The starting design is an antibody Fv set against helices and strands of Sle1_075, a Streptomyces protein. All structures and effects described here come from a structure prediction model rather than measurement, and real binding may differ.

Target: MPTMSVKKPSKPWRVTVTGPEVETTSSFTSEAKTYAFIRASLGADSPAESAKVEQWEGGRWWHFETVTADEIRAAQATDHATEK

Starting design: VH: EVQLVESGGGLVQPGGSLRLSCAASGFNFSSYSMNWVRQAPGKGLEWVGEIKHKYRNYTTHYAESVKGRFTISRDDSKNSLYLQMNSLKTEDTAVYYCARDPRGPPPLPESDNWREPWGQGTTVTVSS VL: DIVMTQTPLSLSVTPGQPASISCKSSQSLFKGKDPIELNWVLQKPGQSPQRLIYEHLNRFSGVPDRFSGSGSGTDFTLKISRVEAEDVGVYYCMQTLTPHTFGQGTKLEIK

The two are predicted to dock like this:
Amino acid sequence: MPTMSVKKPSKPWRVTVTGPEVETTSSFTSEAKTYAFIRASLGADSPAESAKVEQWEGGRWWHFETVTADEIRAAQATDHATEK
Amino acid sequence: EVQLVESGGGLVQPGGSLRLSCAASGFNFSSYSMNWVRQAPGKGLEWVGEIKHKYRNYTTHYAESVKGRFTISRDDSKNSLYLQMNSLKTEDTAVYYCARDPRGPPPLPESDNWREPWGQGTTVTVSS
Amino acid sequence: DIVMTQTPLSLSVTPGQPASISCKSSQSLFKGKDPIELNWVLQKPGQSPQRLIYEHLNRFSGVPDRFSGSGSGTDFTLKISRVEAEDVGVYYCMQTLTPHTFGQGTKLEIK
């Protein structure tokens, strides 16, 4: 969409999903919503290849990380996360 | 200020086990992927492995040299990162550092250490 | 694994003179519009490592502006425009595509 905020946005998390013929940008209010969207967008049947995550800090967007579809699919297949 | 403090190093025989800890403070630990990096005496830096943050489902990855022998874990409620080392070899002798993922947002001047701190390291010696 | 090759491995510089360190990756680190995941790290004598440059171009806050990063694809350079005594140490390039890998290190000394 052509409308862009020059001031602090109400949705300070931004994701650009990129694939062979698609590049779309979406914004979110929280980190949790951001990564839920990424998991949904980079799933096994999606043509998307990566998601560039940005966070609004100090008057500009900063690159937070880039997540690949391979990483998301591998994490979903091997759900061995350890919290201790 | 951001701090990382490693502990648990010591002298161990080949084939032995050791568990390292890293205590984190001064930042939102659960939002950062974390790394272990080691440095053998007189040698360069070697990445050991990583554990992704909460929203990346805590996925782990390891250097080939330690895969199957080392396990990285974290406890976000304790702001702690761990390295379980099994089947230790003499070539595992090193200073072990924990470090935040180098791809985080830029630091804010008032609340951040500009040098993106690594811990002071903990020494593991594997010797018979 | 992506191999990172640094040159030179050792460098002796007169204070006030420039220094340049090269880092080459065995595979391209560039992926479309995503930032390049290349870092420069300095380890001063007796100290823990510290990051100087992230995303191949950006200084961390408080890093002197005499340090600059450049490059693309497989070829990256760290430049110090005027070397000072406090710059002594070992410089590493590091790429953070998984698995992460470091260059061999470049030892900078003062003549």

Residues are numbered sequentially along each chain. On the helical side, heavy-chain H53, Y55 and R56 gather around target Y35, and that arginine forms salt bridges with target E65 and E71. On the strands, heavy-chain P105 and P106 rest against target F64 and W62, while light-chain P35 and E55 meet target H63.

Round 1 combines heavy-chain K52Y with light-chain E37H and is predicted to destabilize the complex. Before and after, these positions only graze the target. Light-chain K33 loses its packing against target E23, but the contacts offer no clear explanation. The starting design remains the running best.

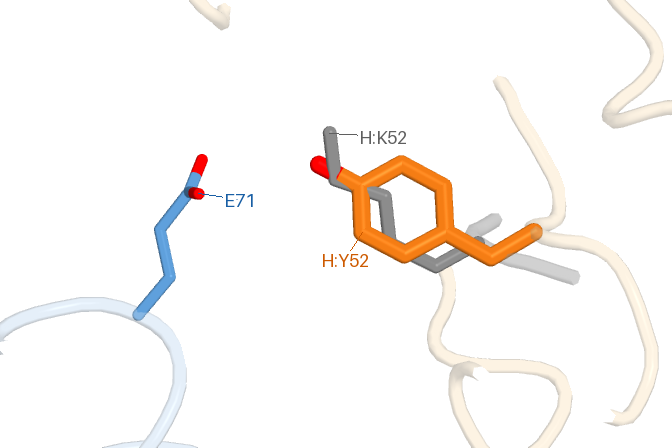
Heavy-chain K52Y beside target E71, with the old side chain gray, the new one orange and the target blue. In every panel, a dashed line is a polar contact in that particular model; the text goes by what most predictions agree on, which may be fewer bonds.

In round 2, heavy-chain R56I and L108A are predicted to be tolerated, without a gain, and are not kept. Isoleucine holds on to target V67 but gives up target Y35 and both salt bridges. Those charge pairs may be worth little, perhaps because forming them means shedding water.

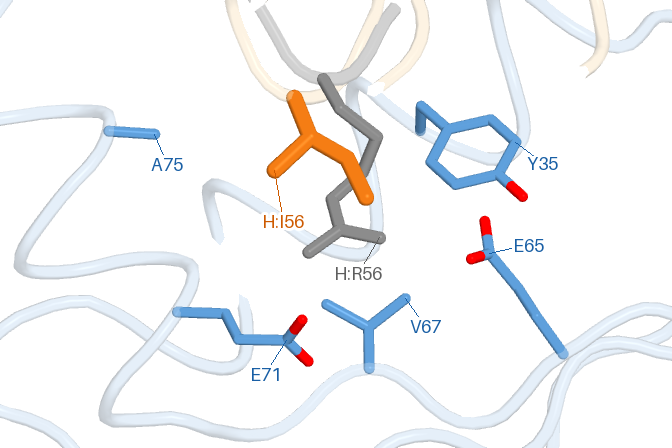
Heavy-chain R56I with target Y35, E65, V67 and E71.

Round 3 tries heavy-chain K52N and Y55F, a large predicted loss. Phenylalanine preserves tyrosine's contacts with target E31, A32, Y35 and R39, while asparagine loses only a faint touch on target E71. Heavy-chain N57 also loses its hydrogen bond to target D79. These changes hardly explain so large a drop, and both mutations are discarded.

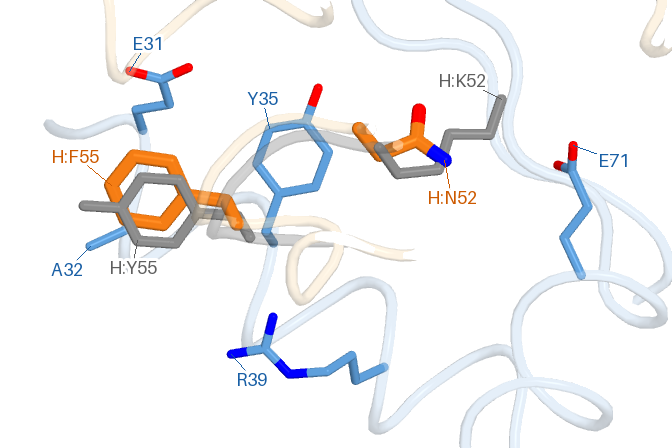
Heavy-chain Y55F and K52N with target E31, A32, Y35, R39 and E71.

Heavy-chain Y58H and P106R, in round 4, leave expected affinity about the same and are not adopted. Position 58 stays off the target, and arginine lies against target W62 as proline did. The bond to target D79 disappears here too, suggesting that its loss alone does not account for round 3.

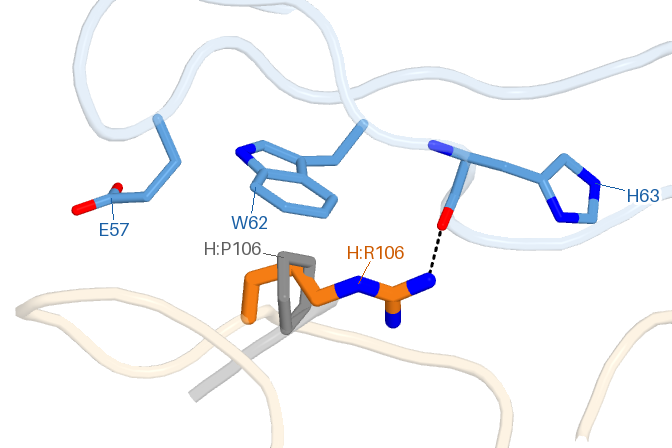
Heavy-chain P106R with target E57, W62 and H63.

Round 5 introduces heavy-chain R56L and R103H, which are expected to enhance affinity. Leucine keeps the hydrophobic contact with target V67 without the salt bridges. Where arginine 103 merely brushed the strand, histidine settles against target F64 and E65 and hydrogen-bonds to the F64 backbone. Heavy-chain Y32 and N57 also gain contacts with target F64 and A75, respectively. The compact ring may fit the strand better, though neither mutation is tested alone. Both enter the running best.

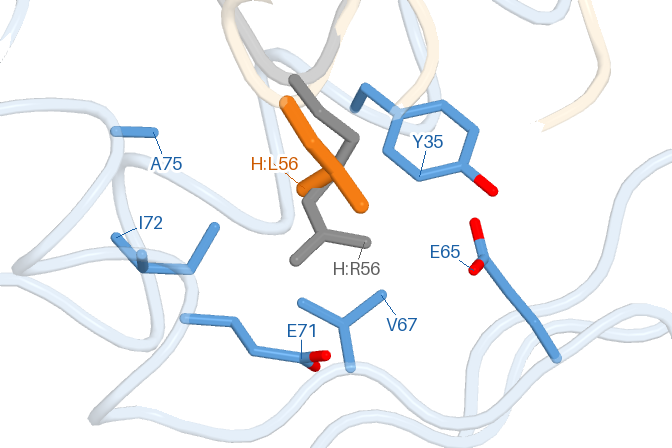
Heavy-chain R56L with target Y35, E65, V67 and E71.

Round 6, with heavy-chain L56F and P105S, is inferior by the score and is set aside. Phenylalanine reaches beyond target V67 to Y35, I72 and A75, but serine loses proline's packing against target E57 and W62. The binder shifts, and heavy-chain N57 no longer leans on target A75. More contact at one position may come at the expense of fit elsewhere.

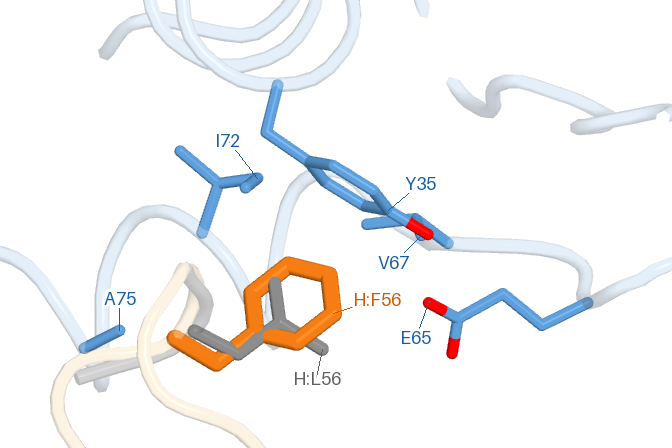
Heavy-chain L56F with target Y35, V67, I72 and A75.

In round 7, heavy-chain N57S with light-chain K33V is predicted to be advantageous. Serine retains asparagine's hydrogen bonds to target D79 and the A75 backbone and adds one to target R39. A small hydroxyl that can both donate and accept plausibly suits this polar spot. Valine exchanges a salt bridge with target E23 for packing against target K52. The pair is carried into the running best.

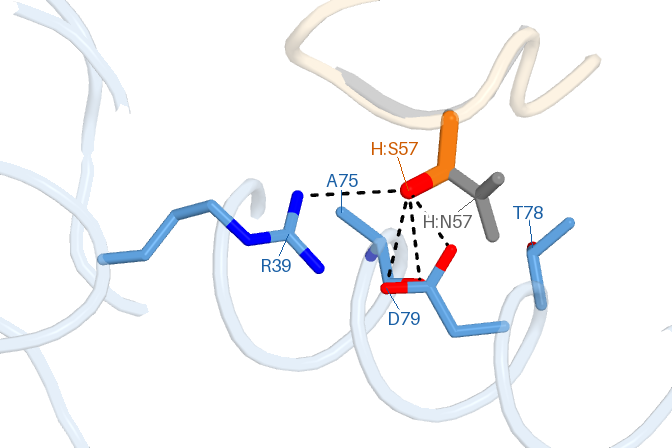
Heavy-chain N57S with target R39, A75, T78 and D79.

Heavy-chain S31T and H103W follow in round 8 and are expected to reduce affinity. Threonine touches target E31 without serine's hydrogen bond, and tryptophan loses histidine's contact with target E65 without finding a steady replacement. The larger ring may not fit beside the strand. Neither mutation is kept.

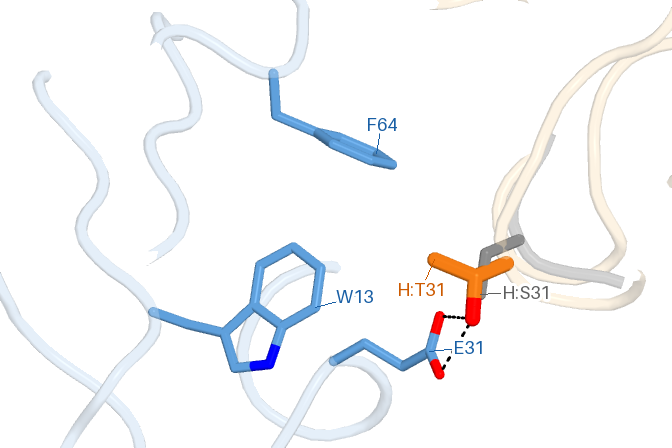
Heavy-chain S31T with target W13, E31 and F64.

Round 9 tests light-chain P35T and E37Y, with little predicted change. Both keep contact with target H63 and add hydrogen bonds to target T66. Light-chain K31 and D34 gain salt bridges, while heavy-chain K52 loses its packing against target E71. The new polar contacts may only replace bonds to water, and the running best stands.

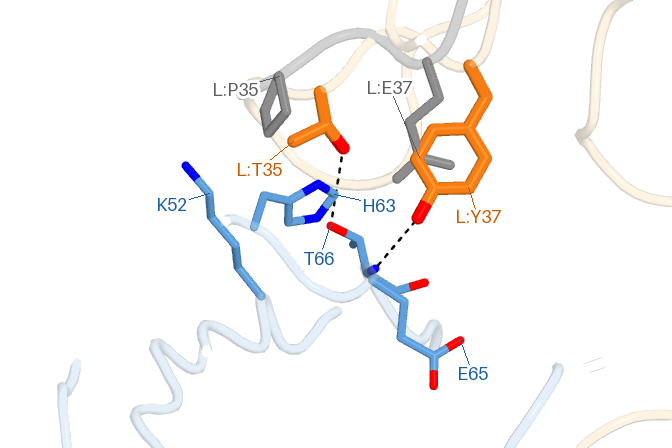
Light-chain E37Y and P35T with target K52, H63, E65 and T66.

Round 10 brings heavy-chain S31M and Y32V, which are level by the score and go no further. Methionine trades the hydrogen bond to target E31 for packing against target E31 and F64, while valine loses tyrosine's contact with that same phenylalanine. One position may be covering for the other.

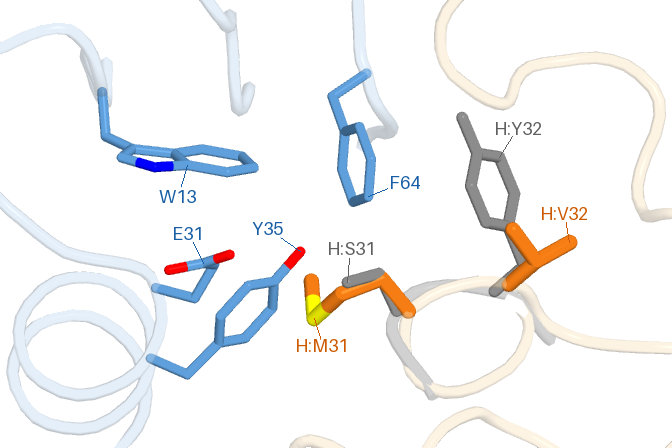
Heavy-chain S31M and Y32V with target W13, E31, Y35 and F64.

In round 11, light-chain E37Y and T96S are predicted to be neutral. Tyrosine swaps packing against target H63 for a hydrogen bond to the target T66 backbone, apparently an even exchange. Position 96 has no lasting contact in either form. The running best is unchanged.

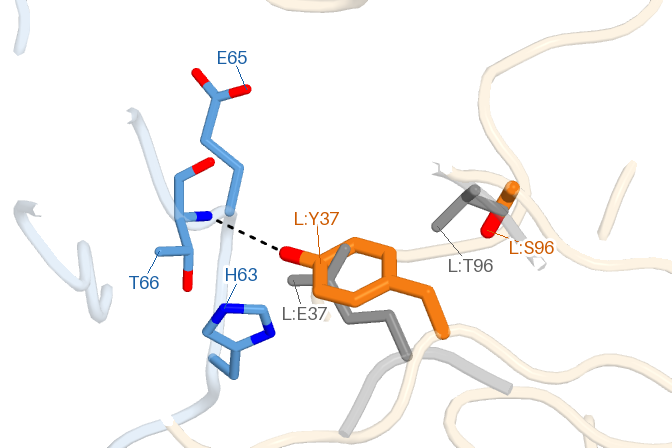
Light-chain E37Y and T96S with target H63, E65 and T66.

Round 12 pairs heavy-chain S31R and S57L, and expected affinity hardly moves. Leucine forfeits serine's hydrogen bond network and simply rests against target R39. Arginine leaves target E31, bonds to target Q55 and lies along W62 and F64. These and other new contacts may offset the loss, but the pair is not retained.

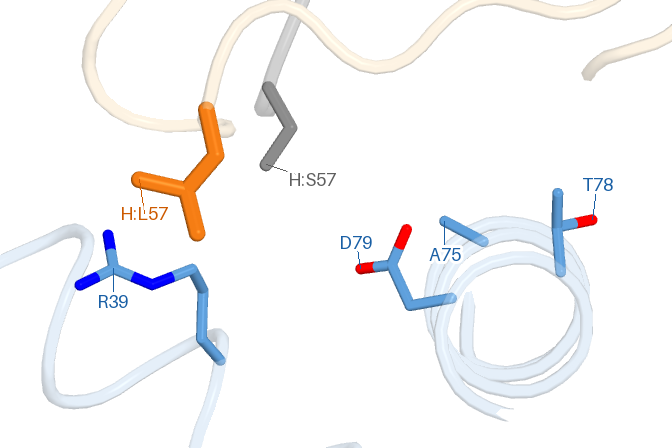
Heavy-chain S57L with target R39, A75, T78 and D79.

Heavy-chain S31R returns in round 13 with light-chain P35H, a combination predicted to be tolerated. This time arginine forms a salt bridge with target E31 and touches target W13 and F64. Histidine keeps target H63 and reaches target K52. The contacts do not explain why no gain follows, and the running best stays.

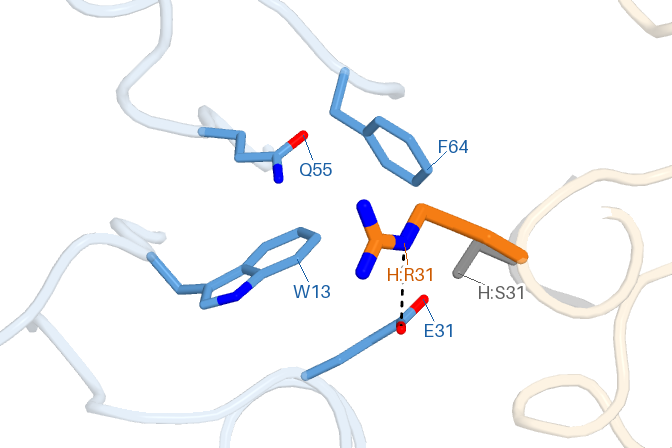
Heavy-chain S31R with target W13, E31, Q55 and F64.

Round 14 makes heavy-chain T59Y and P105W, which are predicted to be severely damaging. Tyrosine loses threonine's packing against target A74 and its hydrogen bond to target T78. Tryptophan reaches target Q55 and F64, whereas proline has no steady contact in the running best. The binder changes position, possibly to accommodate the added bulk, and both mutations are dropped.

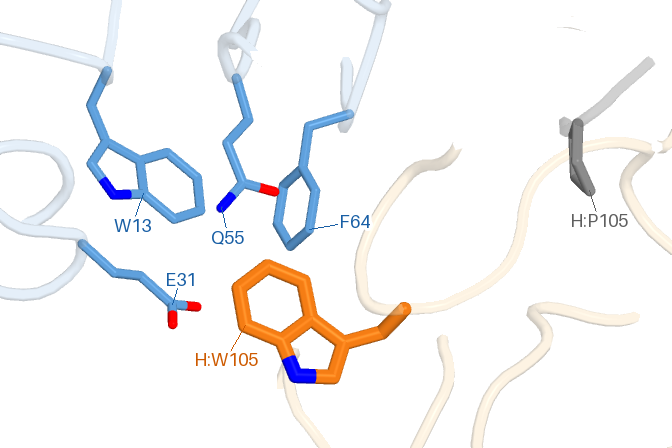
Heavy-chain P105W with target W13, E31, Q55 and F64, the old binder overlaid on the new pose.

In round 15, light-chain P35T and E37M give neither a clear predicted gain nor a loss. Threonine again bonds to target T66, while methionine loses glutamate's contact with target H63. These light-chain positions seem permissive, and the running best holds.

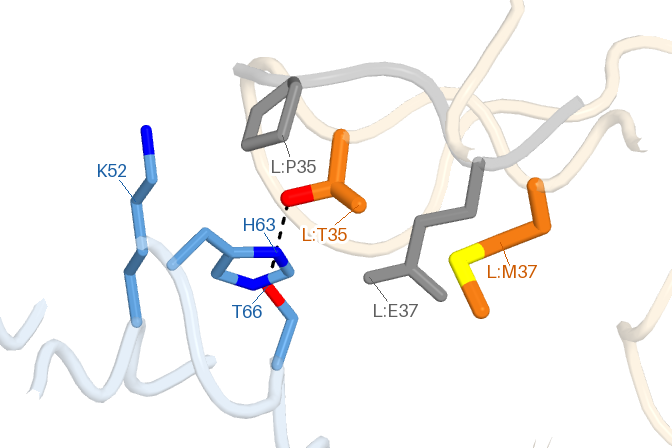
Light-chain P35T and E37M with target K52, H63 and T66.

Round 16 combines heavy-chain S57H with light-chain G32S and is expected to reduce affinity sharply. Histidine touches target R39 but loses the hydrogen bonds to target R39, A75 and D79. The light-chain serine loses glycine's faint contact with target T18. The broken network is a plausible cause, yet leucine also breaks it in round 12. Compensation may be missing here, or replacing glycine may strain the loop. The pair is rejected.

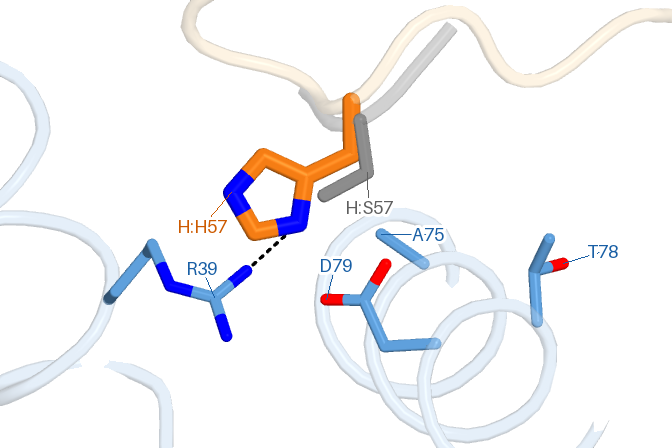
Heavy-chain S57H with target R39, A75, T78 and D79.

Heavy-chain Y32I and E110Y, in round 17, leave predicted stability much as it is and are not kept. Isoleucine takes over tyrosine's contact with target F64, suggesting that an aromatic ring is optional there. Position 110 stays out of steady contact.

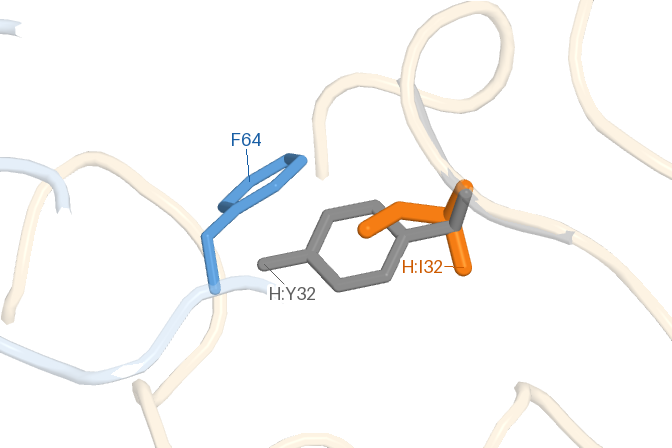
Heavy-chain Y32I with target F64.

The overall best is the round 7 design, carrying heavy-chain R56L, N57S and R103H and light-chain K33V. It is far superior to the start by the score, and its interface is predicted with confidence.

Final design: VH: EVQLVESGGGLVQPGGSLRLSCAASGFNFSSYSMNWVRQAPGKGLEWVGEIKHKYLSYTTHYAESVKGRFTISRDDSKNSLYLQMNSLKTEDTAVYYCARDPHGPPPLPESDNWREPWGQGTTVTVSS VL: DIVMTQTPLSLSVTPGQPASISCKSSQSLFKGVDPIELNWVLQKPGQSPQRLIYEHLNRFSGVPDRFSGSGSGTDFTLKISRVEAEDVGVYYCMQTLTPHTFGQGTKLEIK

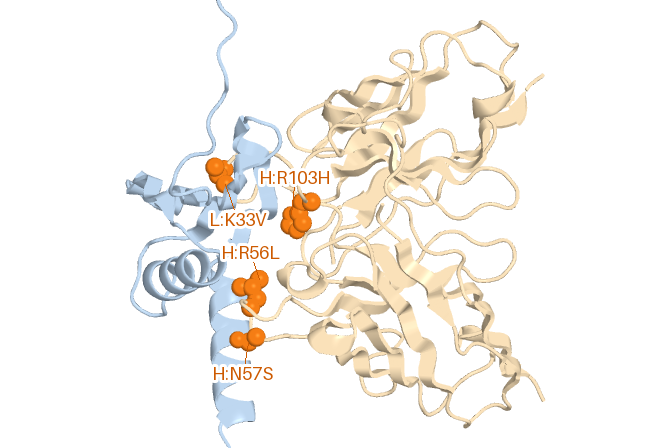
The final complex, with the target pale blue, the binder pale orange and the mutated side chains as orange spheres.

Against this target, the predictions favor a heavy-chain CDR-H2 that combines hydrophobic packing with small polar residues. Heavy-chain H53, Y55 and L56 surround target Y35, with the leucine also covering target V67, so a positive charge at position 56 appears unnecessary. Heavy-chain S57 and T59 offer compact hydroxyls to target R39, A75, T78 and D79. Along the strands, the favored arrangement has heavy-chain H103 against target E65, a nonpolar contact on target F64, and light-chain V33 against target K52.

Heavy-chain positions 31 and 32 and light-chain positions 35 and 37 accept varied side chains, though extra contacts there bring no predicted gain. Because mutations come in pairs, individual blame is uncertain, but the predictions favor keeping heavy-chain K52 and Y55 and avoiding larger rings at heavy-chain positions 56, 57, 59, 103 and 105.